Researcher: A leucine sits among the acidic side chains of a target helix, in the middle of the binding site. The target is 7,8-dihydroneopterin aldolase from a Flavobacteriales bacterium, and the binder is a nanobody.

Target: MGKINLRNLRFYSFHGCFDEETKIGSKYLVDVCVEGDFKVAEKKDKLDQTVDYVELSDIVALEMNIPSKLIEHVANRVLNAVLNRWKKIKVATITIKKLNPPMNEYVESVDYTISLNQSTFK

Starting nanobody: QVQLVESGGGSVQAGGSLRLSCAASGRINSSYHMAWFRQAPGKERENVAVILARSGYTYYAESVKGRFTISRDNAKNTVYLQMNSLKPEDTAVYYCAARLSAAETGSYLNLKFYWGQGTQVTVSS

Backbone model:
């Protein structure tokens, strides 16, 4: 199985429960990994046989632009959208990192990571 | 600039159907993601349907999957939401939204939704 990774996608988004988060916003870094069988794309050099990473990043950006209280909810929305878009993906993983959260000065970021399998996704 | 005007809202009995339309002024083409959102009283605005730029692929919130269909007619510069098997919990103000694809700008930092004014849908039991 092959992996396609989008690393450190940068967003400014308005997730969270506090006014600082929802009205002022925060910086986010997002990693997405999709795993699947890309052997046909490897051999035939055909874009429609793989996951177009430009479109993948667009889906992430679209969902990150929809504010939510919990980054866990955002992560679930992104993975659902990605798995719906490409049935050839077997596993999708996302990490959403919120930079400089309004909390402890000892914390540079807070993140959430989840993986979903196509076979159990609904 | 993109301006969006929704129409087709109204009152309907549970089990009924409505078709919402979103007419755009300005350029709406395959470069924009189009979406429908809804907001019930006292609740957060939620996305219910998306049609992606370029690919035209559609996806839906789980609560409306199988009942709602988003479509676009580029010749009429219009996006539709066909709502079937309506339930009282579908009662909300429905908003059309447009967002330029990041592939068109090369940057995610300044992308924003353009919003319509909203149209009320009321589903009675």
């Amino acid at each position: 199985m092959g992996k396609i990774n989008l690393r450190n996608l940068r967003f400014y988004s308005f997730h969270g429960c506090f006014d600082e988060e929802t009205k002022i916003g925060s910086k986010y870094l997002v990693d997405v990994c999709v795993e699947g069988d890309f052997k046909v794309a490897e051999k035939k050099d055909k874009l429609d046989q793989t996951v177009d990473y430009v479109e993948l990043s667009d889906i992430v950006a679209l969902e990150m632009n929809i504010p939510s209280k919990l980054i866990e909810h955002v992560a679930n929305r992104v993975l659902n959208a990605v798995l719906n878009r490409w049935k050839k993906i077997k596993v999708a993983t996302i990490t959403i990192k919120k930079l400089n959260p309004p909390m402890n000065e000892y914390v540079e970021s807070v993140d959430y990571t989840i993986s979903l399998n196509q076979s159990t996704f609904k | 600039q993109v301006q969006l005007v929704e129409s087709g809202g109204g009152s309907v009995q549970a089990g009924g159907s409505l078709r919402l339309s979103c007419a755009a002024s300005g350029r709406i083409n395959s470069s924009y993601h189009m979406a429908w959102f809804r907001q019930a009283p006292g609740k957060e605005r939620e996305n219910v349907a998306v049609i992606l730029a370029r690919s035209g692929y559609t996806y839906y919130a789980e609560s409306v999957k199988g009942r709602f269909t988003i479509s676009r007619d580029n010749a009429k510069n219009t996006v539709y939401l066909q709502m079937n098997s309506l339930k009282p919990e579908d009662t909300a103000v429905y908003y059309c939204a447009a967002r330029l694809s990041a592939a068109e700008t090369g940057s995610y930092l300044n992308l924003k939704f353009y919003w319509g004014q909203g149209t009320q849908v009321t589903v009675s039991s």

How should I read the comparisons?

Modeller: That leucine is Leu62, with both chains numbered sequentially rather than by an antibody scheme. Nothing here is assayed; all structures and effects on binding are computed. Each mutant is made from, and compared with, the reference, meaning the best design so far.

Researcher: In the binder's CDR2, Tyr59 hydrogen-bonds to target Glu63 and rests against Ala81. What does p.Tyr59Ile do?

Modeller: It is expected to reduce affinity sharply. No reliable binding pose emerges, so the reason is an inference: isoleucine lacks both the reach of the ring and a hydroxyl for Glu63.

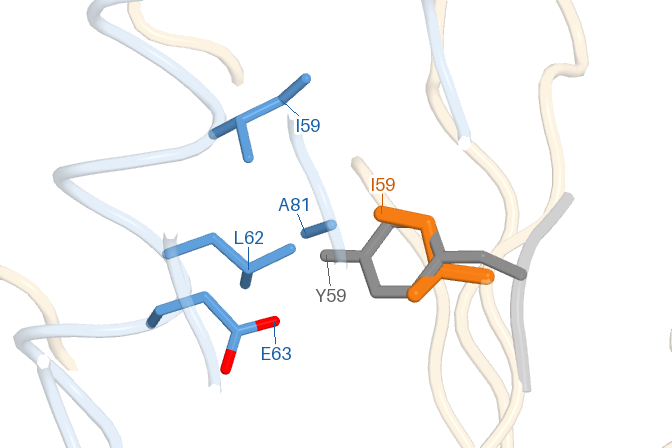
The change p.Tyr59Ile is overlaid on the reference pose, with the old side chain gray, the new one orange, and target Ile59, Leu62, Glu63 and Ala81 blue. Dashes in these pictures mark polar contacts in a single prediction; a bond that most other predictions lack is treated as absent in the text.

Researcher: Binder Ser55 hydrogen-bonds to target Glu55. What about p.Ser55Leu?

Modeller: A large reduction in affinity is expected, and the nanobody's placement becomes uncertain. Leucine cannot make that bond and probably sits poorly beside a carboxylate.

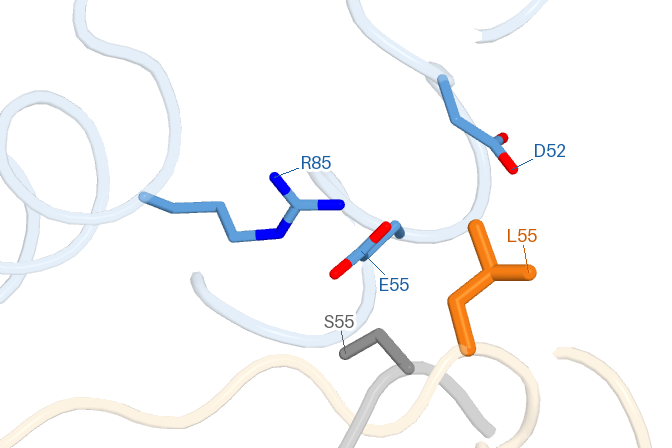
The change p.Ser55Leu, with target Asp52, Glu55 and Arg85.

Researcher: And p.Leu52Ser, where the CDR2 leucine lies against target Ile59?

Modeller: This is expected to reduce affinity greatly. The complex is too uncertain to read contacts from, but small, polar serine presumably gives up hydrophobic packing.

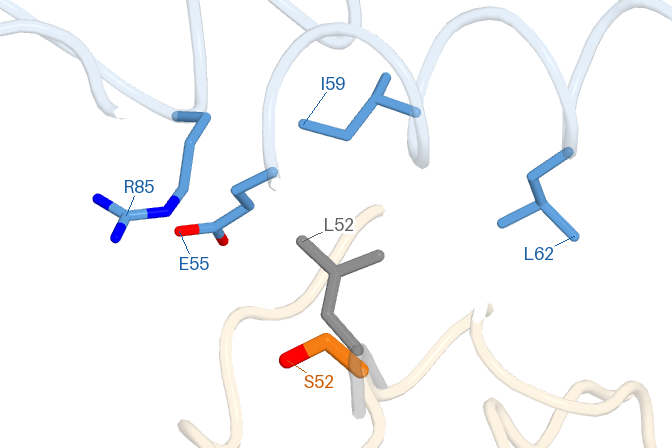
The change p.Leu52Ser, overlaid on the reference pose, with target Glu55, Ile59, Leu62 and Arg85.

Researcher: Back at the serine bonded to target Glu55, how does p.Ser55Pro fare?

Modeller: Expected affinity falls steeply, with no dependable pose. Proline removes the hydroxyl and may also distort the loop.

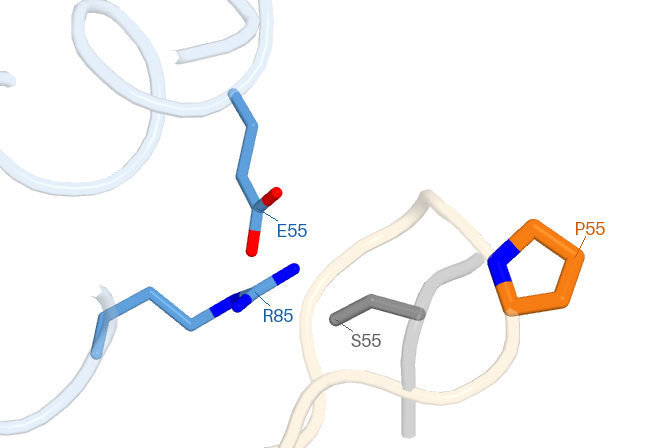
The change p.Ser55Pro, beside target Glu55 and Arg85.

Researcher: What if p.Leu52Gln replaces the leucine touching target Ile59?

Modeller: Much reduced affinity is expected, again without a settled pose. Glutamine is closer to leucine in size than serine is, so the position seems to need nonpolar character.

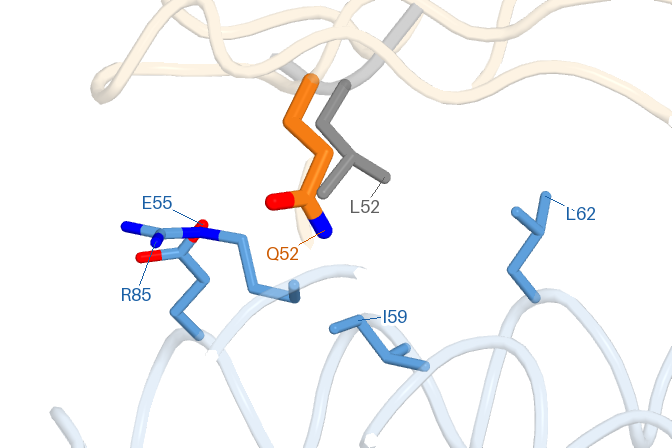
The change p.Leu52Gln, with target Glu55, Ile59, Leu62 and Arg85.

Researcher: Leu109, in CDR3, has no consistent target contact. What follows from p.Leu109Glu?

Modeller: Affinity is expected to stay about the same. Glutamate finds no steady partner either, which may be why its charge is tolerated.

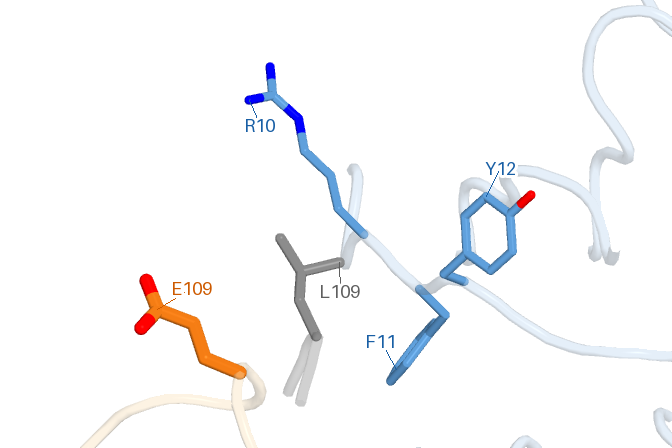
The change p.Leu109Glu, near target Arg10, Phe11 and Tyr12.

Researcher: Phe113, also in CDR3, nestles against target Leu62, Asn65 and Ile66. What about p.Phe113Trp?

Modeller: That is expected to reduce affinity. No trustworthy pose shows why, though the larger ring may not fit there.

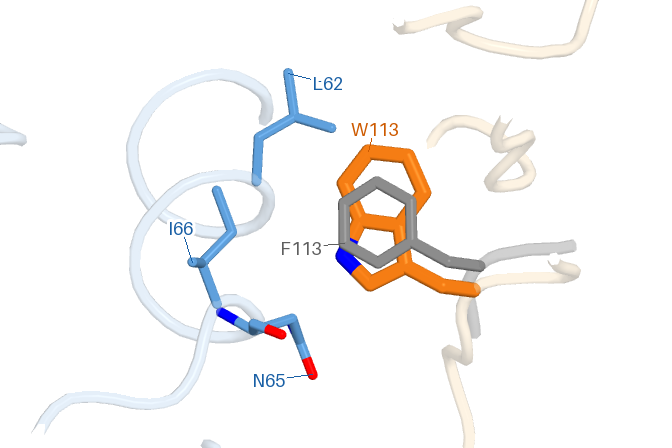
The change p.Phe113Trp, with target Leu62, Asn65 and Ile66.

Researcher: Binder Ala102 hydrogen-bonds through its backbone to target Asp58. What does p.Ala102Asn do?

Modeller: Expected affinity is essentially unchanged. Asparagine keeps that bond and adds a side-chain bond and packing with Asp58, but binder Arg99 loses its bond to target Asn65, and packing on Ala61 is lost. These may cancel out.

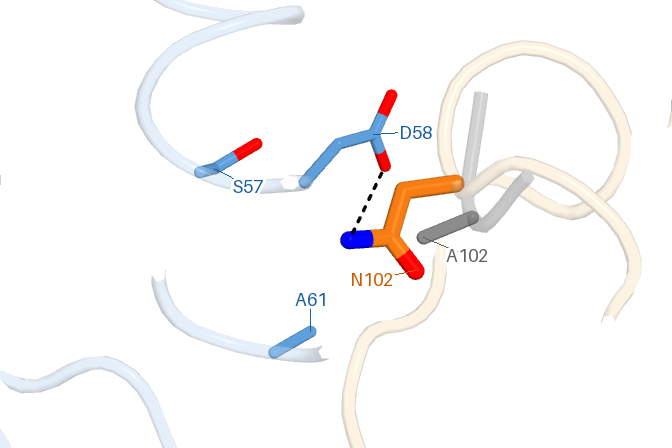
The change p.Ala102Asn, with target Ser57, Asp58 and Ala61.

Researcher: And p.Leu109Ile, at the CDR3 leucine without a steady partner?

Modeller: No real shift in affinity is expected. Isoleucine only grazes target Arg10 and Tyr12, probably too lightly to matter. The starting design remains the reference.

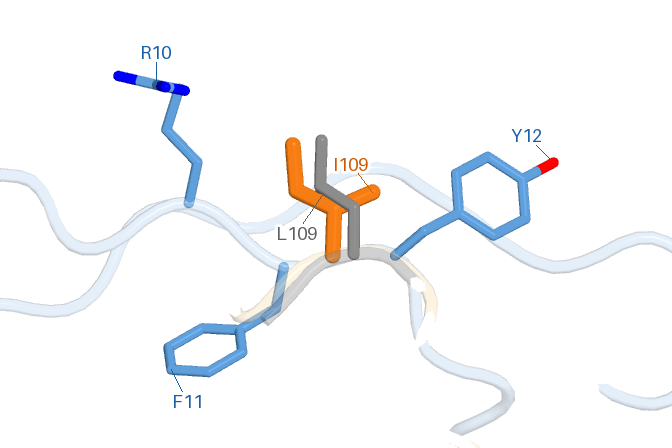
The change p.Leu109Ile, near target Arg10, Phe11 and Tyr12.

Researcher: Arg99 in CDR3 lies across target Ala61, Leu62 and Asn65, hydrogen-bonding to Asn65 and the Ala61 backbone. How does p.Arg99Val compare?

Modeller: It is expected to enhance affinity, and this mutant becomes the reference. Valine touches only Leu62. Elsewhere, binder Leu52 gains contact with target Glu55 and binder Tyr108 with target Arg10, although other CDR3 hydrogen bonds disappear. A nonpolar neighbour may suit Leu62 better than a long, charged one.

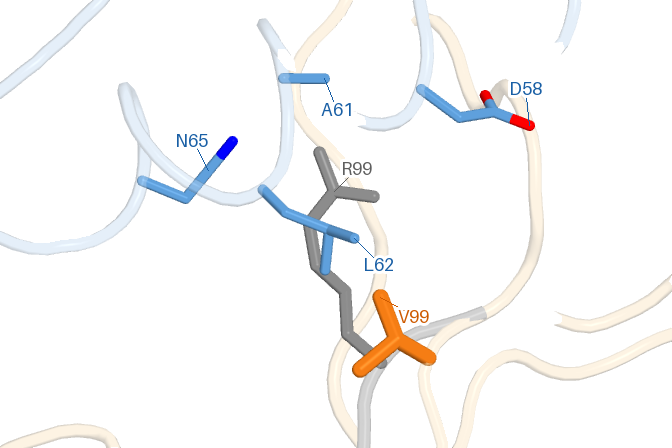
The change p.Arg99Val, with target Asp58, Ala61, Leu62 and Asn65.

Researcher: Binder Ser55 still bonds to target Glu55. What happens with p.Ser55Thr?

Modeller: Enhanced affinity is expected, so the change joins Val99 in the reference. Threonine keeps the bond and also packs against Glu55. Binder Arg54 reaches target Val54, and binder Leu109 pairs backbones with target Tyr12, while binder Tyr57 loses its hydrogen bonds. Threonine probably works by adding bulk while keeping the hydroxyl that leucine and proline lack.

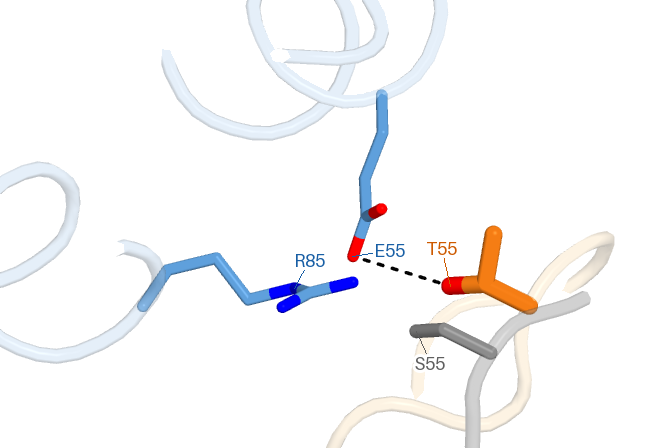
The change p.Ser55Thr, beside target Glu55 and Arg85.

Researcher: In CDR1, His33 leans on target Asp58 and Leu62. What about p.His33Asn?

Modeller: The change is expected to reduce affinity and is not kept. Asparagine still meets Asp58 but loses Leu62, and binder Leu111 lets go of target Asn65. The histidine ring likely helps cover Leu62.

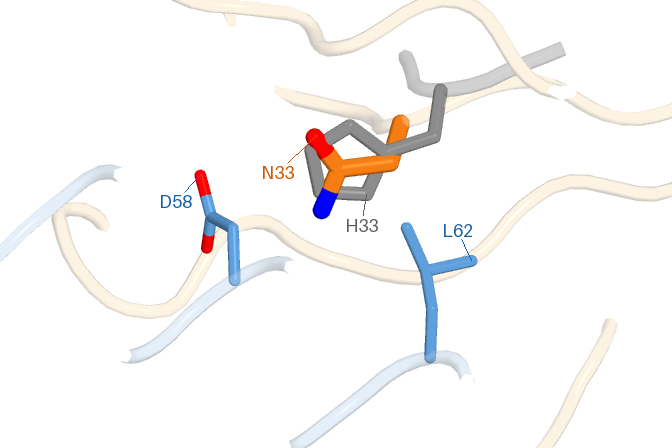
The change p.His33Asn, with target Asp58 and Leu62.

Researcher: Binder Phe113 now rests on target Asn65 alone. What does p.Phe113Leu do?

Modeller: Expected affinity drops sharply, so phenylalanine stays. Leucine scarcely reaches Asn65, though binder Asn110 gains contact with target Tyr12. Together with the tryptophan mutant, this suggests a need for a ring of phenylalanine's size.

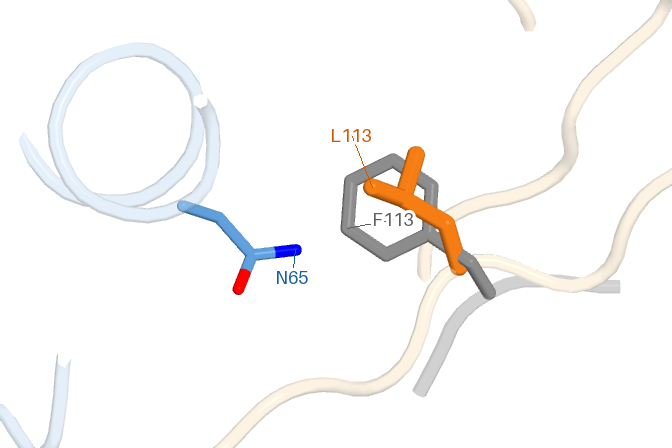
The change p.Phe113Leu, beside target Asn65.

Researcher: Binder Val99 touches target Leu62. How does p.Val99Leu fare?

Modeller: This mutant is expected to enhance affinity and takes over as the reference. Leucine spans both Leu62 and Asn65. Binder Asn110, Lys112 and Phe113 gain contacts with target Tyr12, Phe14 and Ile66 respectively, while binder Leu111 loses its hold on the helix. The longer nonpolar side chain seems to fill the space better and reseat CDR3.

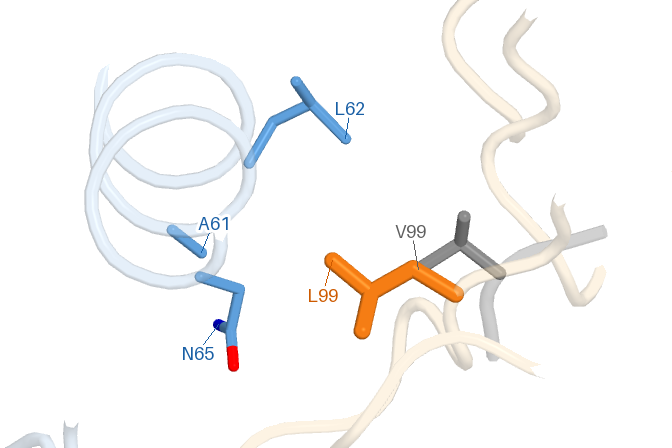
The change p.Val99Leu, with target Ala61, Leu62 and Asn65.

Researcher: With that leucine against target Leu62 and Asn65, what comes of p.Leu99Arg, which restores the starting residue?

Modeller: It is expected to reduce affinity greatly. Arginine keeps both contacts, hydrogen-bonds to Asn65 and forms a salt bridge with target Asp58, but the binder loses packing on target Val54, Lys27 and Tyr12. The local contacts do not explain the drop; partly burying a charge and disturbing those outer contacts might.

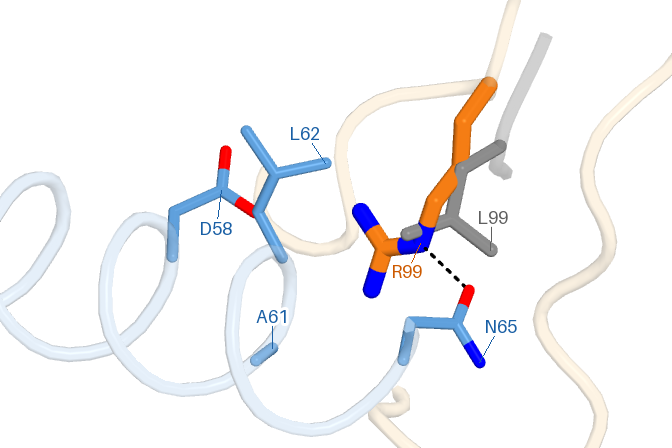
The change p.Leu99Arg, with target Asp58, Ala61, Leu62 and Asn65.

Researcher: Which design is best overall?

Modeller: The one carrying p.Ser55Thr and p.Arg99Leu, which together are expected to enhance affinity greatly over the start.

Final nanobody: QVQLVESGGGSVQAGGSLRLSCAASGRINSSYHMAWFRQAPGKERENVAVILARTGYTYYAESVKGRFTISRDNAKNTVYLQMNSLKPEDTAVYYCAALLSAAETGSYLNLKFYWGQGTQVTVSS

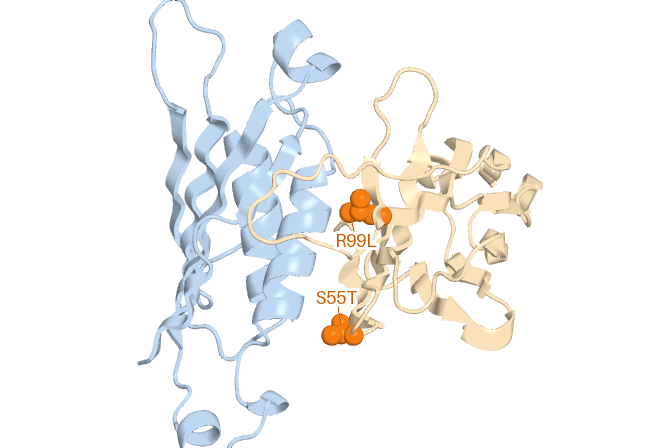
The whole final complex, with the target pale blue, the binder pale orange and side chains that differ from the start as orange spheres.

Researcher: What does this target want from a binder?

Modeller: The predictions favor close packing around target Leu62, Asn65 and Ile66. On the binder, that means leucine at 99, ahead of valine and well ahead of arginine, with histidine at 33 and phenylalanine at 113. In CDR2 they favor nonpolar Leu52, a small hydroxyl-bearing residue at 55, preferably threonine, for target Glu55, and Tyr59 for target Glu63.

Around this core, binder Tyr108 lies on the target's strands, and binder Glu44 and Arg54 form salt bridges with target Lys69 and Asp52, though no mutant tests these. Binder positions 102 and 109 tolerate the changes tried.

The predictions argue against making binder position 52 polar, removing the hydroxyl-bearing residues at 55 or 59, shrinking His33, or resizing Phe113. They also disfavor arginine at 99, where extra polar bonds appear to be worth less than a well-fitted hydrophobic side chain.